A proline in a loop of the target, a Rho-GAP domain-containing protein, lies against three tyrosines of the starting 86-residue minibinder. Beside it, target helices offer leucines and isoleucines bordered by charged residues.

Target sequence: MSLFFFFLKTLSGDETRTLIIDKPLDIPKEIWQMVDHLYRNAPKQGELFQQPGLRSEFVEIRDCLDTGMPDSLPGSNHSVAEALLIFLDALPEPVVPFSLYQQCLECCSNTSQCKKVVSLLPQCHKNVFNYIAAFLRELLKHSTHNSLDVNILATIFAALLLRSPTKQDLAEKRKTQEFFQHFLVQDLS

Starting binder: QLLDFANLSKEEFLEAIEELFEEFEEMYEEIEEEGLDSGEKKEALKELRIFLYLDYIAIVLRGDDFSDEEYDKIQKRYEKLTKKMQ

Every structure and binding outcome here comes from prediction, and nothing has been measured.

The first trial makes Gln1Thr/Leu2Tyr/Glu23Ala/Lys46Asp in the binder. Gln1 rests on target Gln168 and Lys46 on target Ile152, while the other two only graze the surface. Do these mutations favour binding or disfavour it? Neither, the prediction suggests. Thr1 brushes target Lys173 and the others make no lasting contact, so the old contacts seem dispensable. The starting design stays.

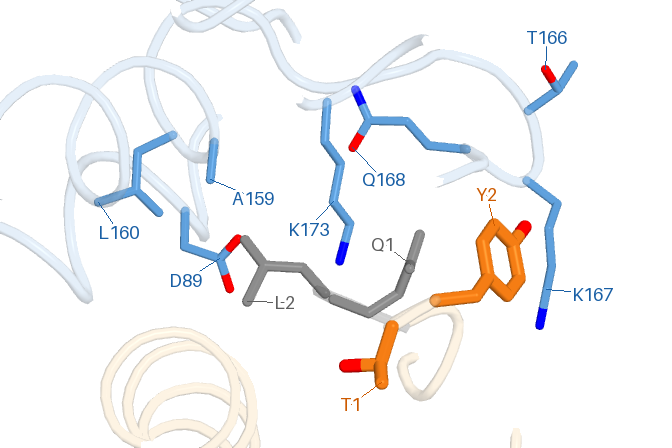
Gln1Thr/Leu2Tyr near target Gln168 and Lys173, with old side chains gray, new ones orange and target residues blue. The close-ups each come from a single predicted structure, whose polar contacts are dashed; a bond that most other predictions lack is treated as absent in the text.

In the binder's second helix, Leu54 contacts target Ile156 and Leu160, and Ile57 contacts target Leu85 and Ile86. Third-helix Tyr78 meets target Pro52. Would Leu2Gln/Leu54Phe/Ile57Leu/Tyr78Phe be preferred over the start? No, the start is predicted to bind far better. The binder shifts, and Phe54 only skims target Ala159, perhaps because its ring fits poorly where leucine sat.

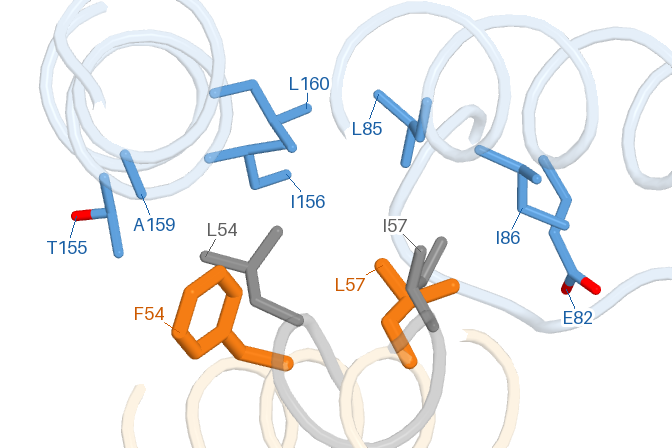
Leu54Phe/Ile57Leu with target Leu85, Ile86, Ile156 and Leu160.

Binder Tyr53 nestles against target residues 49–52 and Leu85, hydrogen-bonding to Glu82 and the Gln51 backbone. Binder Glu47 and Asp64 form salt bridges with target Arg174 and Arg62. What is Glu47Ile/Tyr53Arg/Leu54Phe/Asp64Ser likely to do to binding? Greatly diminish it, by prediction. No reliable placement emerges, plausibly because central packing and flanking charge pairs are disturbed together.

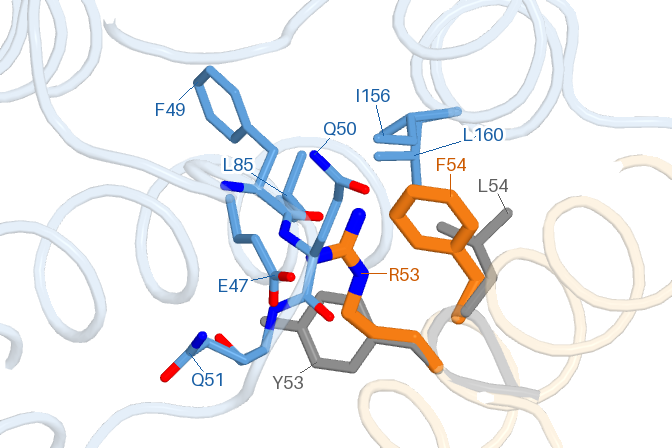
Tyr53Arg/Leu54Phe, laid onto the earlier design's pose, with target Phe49, Leu85 and Ile156.

Binder Leu61 touches target Ala90, and the Gly63 backbone hydrogen-bonds to target Arg55. Suppose Leu2Arg/Leu54Phe/Leu61Ile/Gly63Lys is swapped in. Would that be an upgrade? No, a large predicted downgrade. Phe54 finds target Thr155 and Ile156, but the binder moves and Lys63 sits close to target Arg55. Repulsion between these positive charges may contribute.

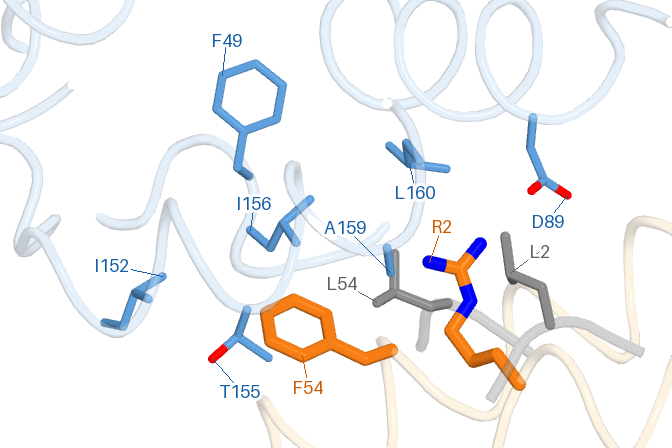
Leu54Phe/Leu2Arg with target Asp89, Thr155 and Ile156.

Leu54Lys/Ala58His replaces the same binder leucine and an alanine that grazes target Asp89. Does it tighten or loosen the modelled complex? It loosens it greatly. His58 gains a hydrogen bond to Asp89, but Lys54 leaves target Ile156 and Leu160 for Ala159, near the target's positive Lys173. Charge probably suits this oily patch poorly.

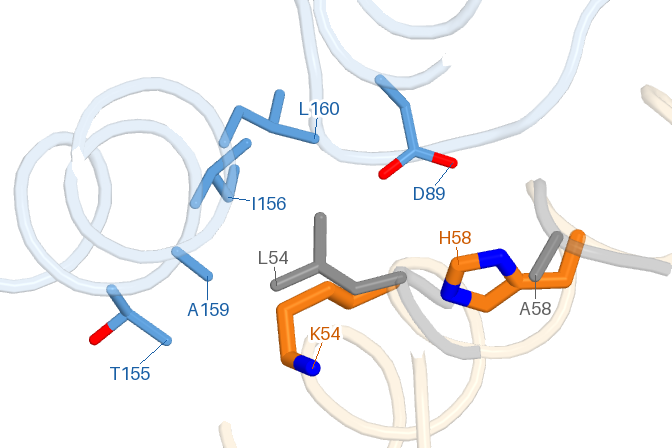
Leu54Lys/Ala58His with target Asp89, Ile156 and Ala159.

Binder Ser38 has no stable partner, while Tyr71 leans on target Arg55. Does Ser38Asp/Tyr71Ile favour or disfavour predicted binding? Neither, it seems, so the start is kept. Asp38 stays clear of the target and Ile71 still meets Arg55, suggesting that this contact needs no ring.

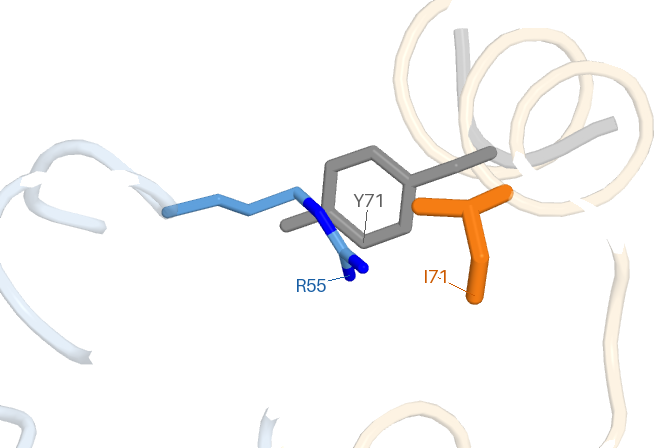
Tyr71Ile beside target Arg55.

Binder Ile50 lies on target Ile152 and Thr155, along the same helical face as Tyr53 and Ile57. Would Leu2Lys/Ile50Thr/Tyr53Thr/Ile57Met be preferred over the best design so far? No, its predicted binding is far worse, with no dependable pose. Small, polar threonines probably cannot cover the surface that the larger side chains did.

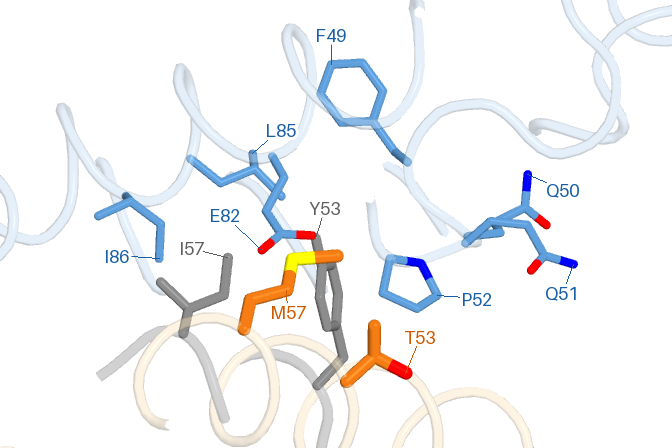
Tyr53Thr/Ile57Met with target Phe49, Pro52, Leu85 and Ile86.

Glu47Asp/Ala58Gly/Asp64Ser/Tyr78Trp alters, among others, both binder acids that pair with target arginines. What is it likely to do to binding? The model expects it to diminish. Asp47 and Ser64 lose their partners, while Trp78 stays on target Pro52. A new salt bridge from binder Arg62 to target Asp89 apparently cannot compensate, and glycine may also destabilise the helix.

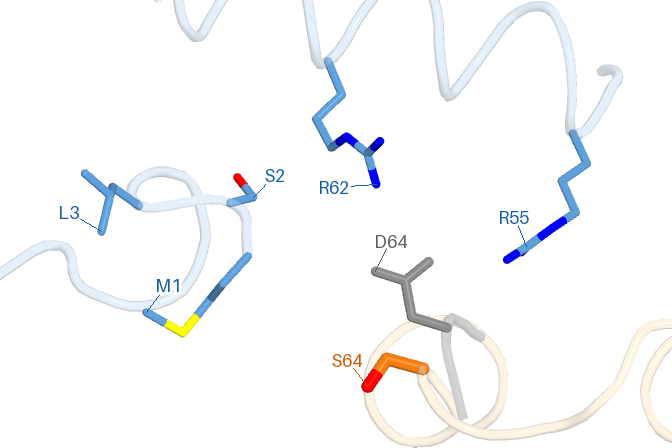
Asp64Ser near target Arg55 and Arg62.

Suppose Gln1Ser/Tyr53Phe is swapped in, shortening the binder residue on target Gln168 and removing the hydroxyl near target Glu82. Would that be an upgrade? No, a predicted downgrade. Ser1 has no settled contact, and Phe53 keeps most of the packing but neither hydrogen bond. The hydroxyl probably helps here, though it is not tested alone.

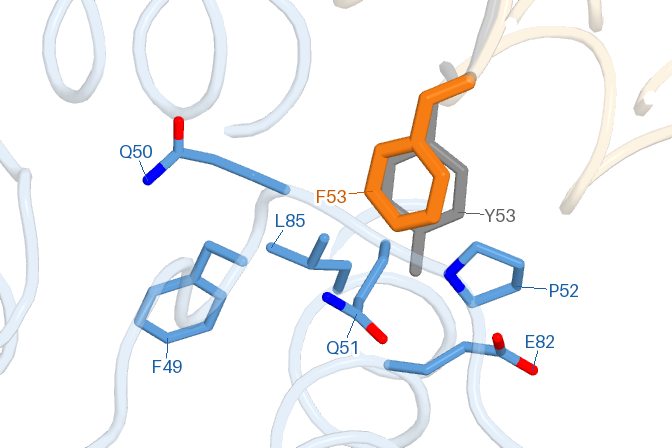
Tyr53Phe with target Gln51, Pro52 and Glu82.

Gln1Ser/Ile50Leu pairs that same serine with a change to the binder isoleucine on target Ile152 and Thr155. Does it tighten or loosen the modelled complex? It tightens it, and this becomes the best design so far. Leu50 keeps both partners and adds target Gln50 and Ile156, perhaps because leucine branches farther from the backbone. Ser1 hydrogen-bonds to target Asp89 and touches Arg163, so either mutation could contribute. The gain comes although binder Tyr53 loses its bond to target Glu82.

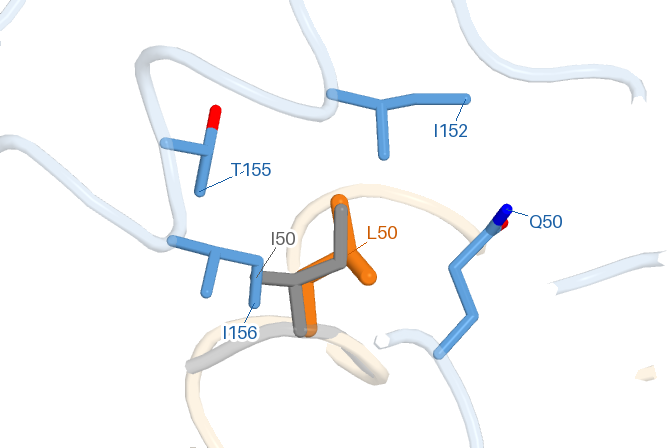
Ile50Leu with target Gln50, Ile152, Thr155 and Ile156.

Binder Phe51 covers target Thr155, Leu170 and Lys173, while Gln75 has no regular partner. Does Phe51Gln/Gln75Lys favour binding or disfavour it? It strongly disfavours it in the model. Lys75 bonds to the backbone of target Gly53, but the new glutamine makes only glancing contact and the binder shifts. Lost aromatic packing may matter, though the lysine could also drive the movement.

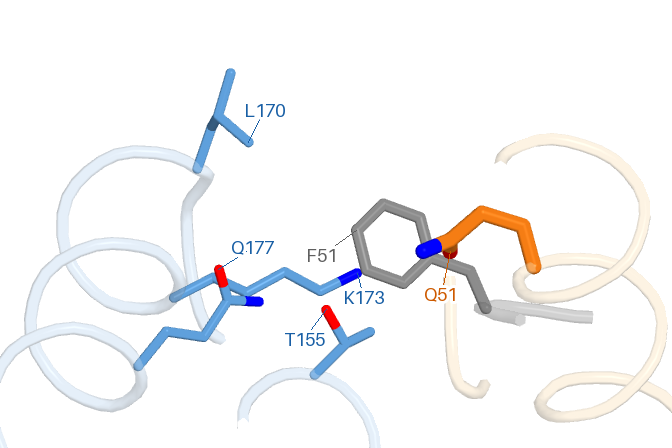
Phe51Gln with target Thr155, Leu170 and Lys173.

Leu3Met/Glu47Leu/Tyr53Lys/Leu54Ser changes a binder leucine that brushes target Ser164, the acid paired with target Arg174, and two central packing residues. Would it be preferred over the best design so far? No, it is expected to bind far worse. The model finds no convincing arrangement, probably because lysine and serine supply too little nonpolar surface.

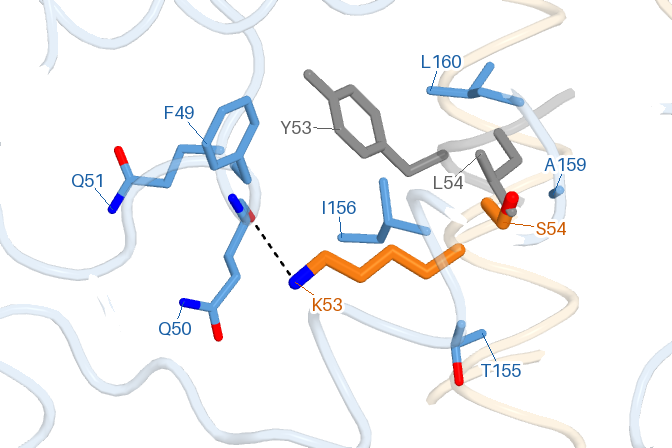
Tyr53Lys/Leu54Ser with target Phe49, Ile156 and Leu160.

Binder Tyr53 still lines the target's proline loop, and Ile57 meets target Glu82, Leu85 and Ile86. What is Tyr53Ile/Ile57Val likely to do to binding? Diminish it sharply, the prediction says. The binder moves, with Val57 holding Leu85 and Ile86 but Ile53 reaching only target Gln50. Hydrophobicity alone seems a poor substitute for the ring's shape.

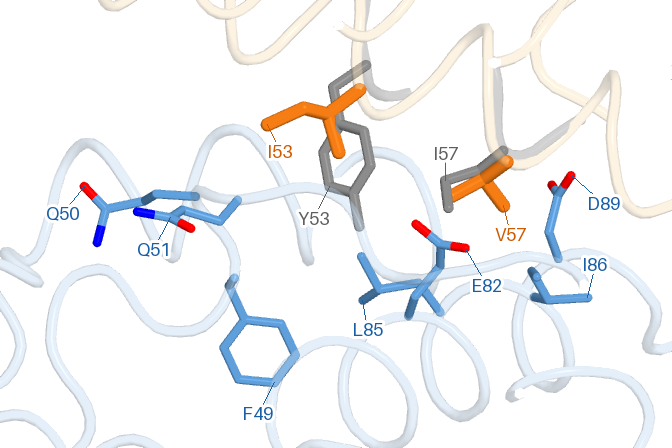
Tyr53Ile/Ile57Val with target Gln50, Leu85 and Ile86.

Binder Lys46 now only grazes target Asp149 and Ile152, and Leu61 rests on target Phe7, Ile86 and Ala90. Suppose Lys46Leu/Phe51Gln/Leu61Lys/Tyr78Phe is swapped in. Would that be an upgrade? Yes, a predicted upgrade, and all four mutations are carried forward. Leu46 settles on Ile152, while Lys61 keeps Ile86 and Ala90 and adds a salt bridge to target Asp89. Lysine's oily stem and charged tip plausibly suit this border. Binder Gln51 hydrogen-bonds to target Lys173, so Phe51Gln is tolerated in this company. Phe78 stays on target Pro52, though binder Tyr53 loses that contact and its backbone hydrogen bond. No single mutation can claim the gain.

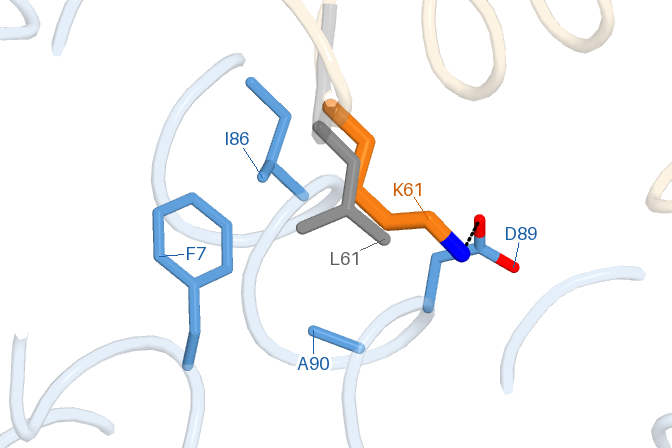
Leu61Lys with target Phe7, Ile86, Asp89 and Ala90.

Binder Leu50 sits among target Gln50, Ile152, Thr155 and Ile156, and Tyr71 on target Arg55, while Ser1 and Asp4 touch little or nothing. Does Ser1Asn/Asp4Met/Leu50Trp/Tyr71Phe tighten or loosen the modelled complex? It loosens it severely, leaving no trustworthy pose. Tryptophan may be too bulky, but there are no contacts to confirm that.

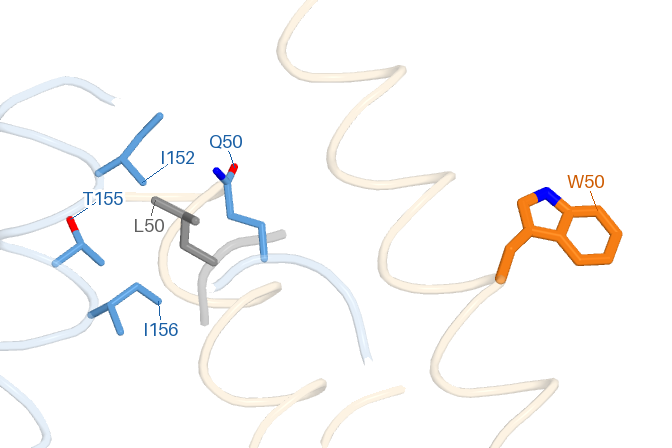
Leu50Trp with target Gln50, Ile152, Thr155 and Ile156.

Binder Leu54 and Ile57 cover the target's nonpolar helical surface, and Phe78 and Glu79 touch target Pro52. Does Leu54Gly/Ile57Lys/Phe78Val/Glu79Leu favour binding or disfavour it? It heavily disfavours predicted binding. The binder is displaced, Gly54 holds nothing, and Lys57 just skims target Leu85 and Ile156. Lost central packing is the likely cause.

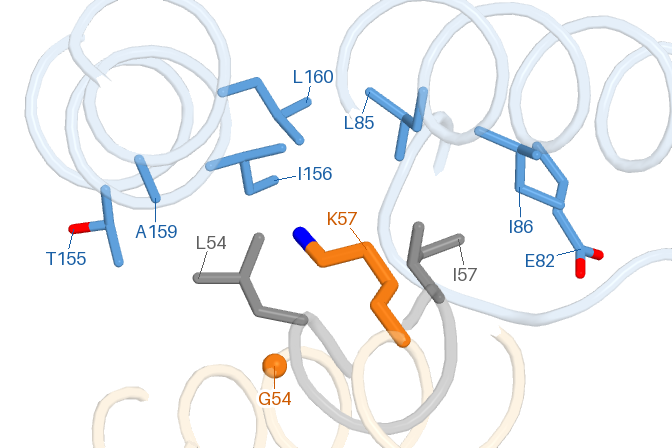
Ile57Lys/Leu54Gly with target Leu85, Ile86 and Ile156.

The overall best design carries Gln1Ser/Lys46Leu/Ile50Leu/Phe51Gln/Leu61Lys/Tyr78Phe. It is predicted to bind far better than the start, with a confidently modelled interface.

Final binder: SLLDFANLSKEEFLEAIEELFEEFEEMYEEIEEEGLDSGEKKEALLELRLQLYLDYIAIVKRGDDFSDEEYDKIQKRFEKLTKKMQ

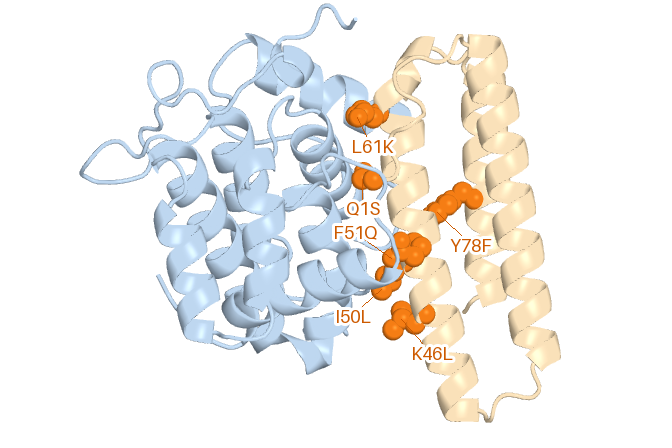
The final complex, with the target pale blue, the binder pale orange and side chains that differ from the start as orange spheres.

The predictions favour an interface carried by binder positions 50, 53, 54 and 57, on one helical face. They prefer leucines at 50 and 54 around target Ile156, tyrosine at 53 against target Phe49 and Leu85, and isoleucine at 57 on target Leu85 and Ile86. At the edges, the favoured binder offers Leu46 to target Ile152, Gln51 to target Lys173, Lys61 to target Asp89, Asp64 to target Arg55 and Arg62, and rings at 56 and 78 to target Pro52.

Because the mutations come in groups, each preference is an inference. Together they argue against tryptophan at binder position 50, losing the ring at 53, phenylalanine or very small residues at 54, and positive charge at 53, 54 or 57 or beside target Arg55.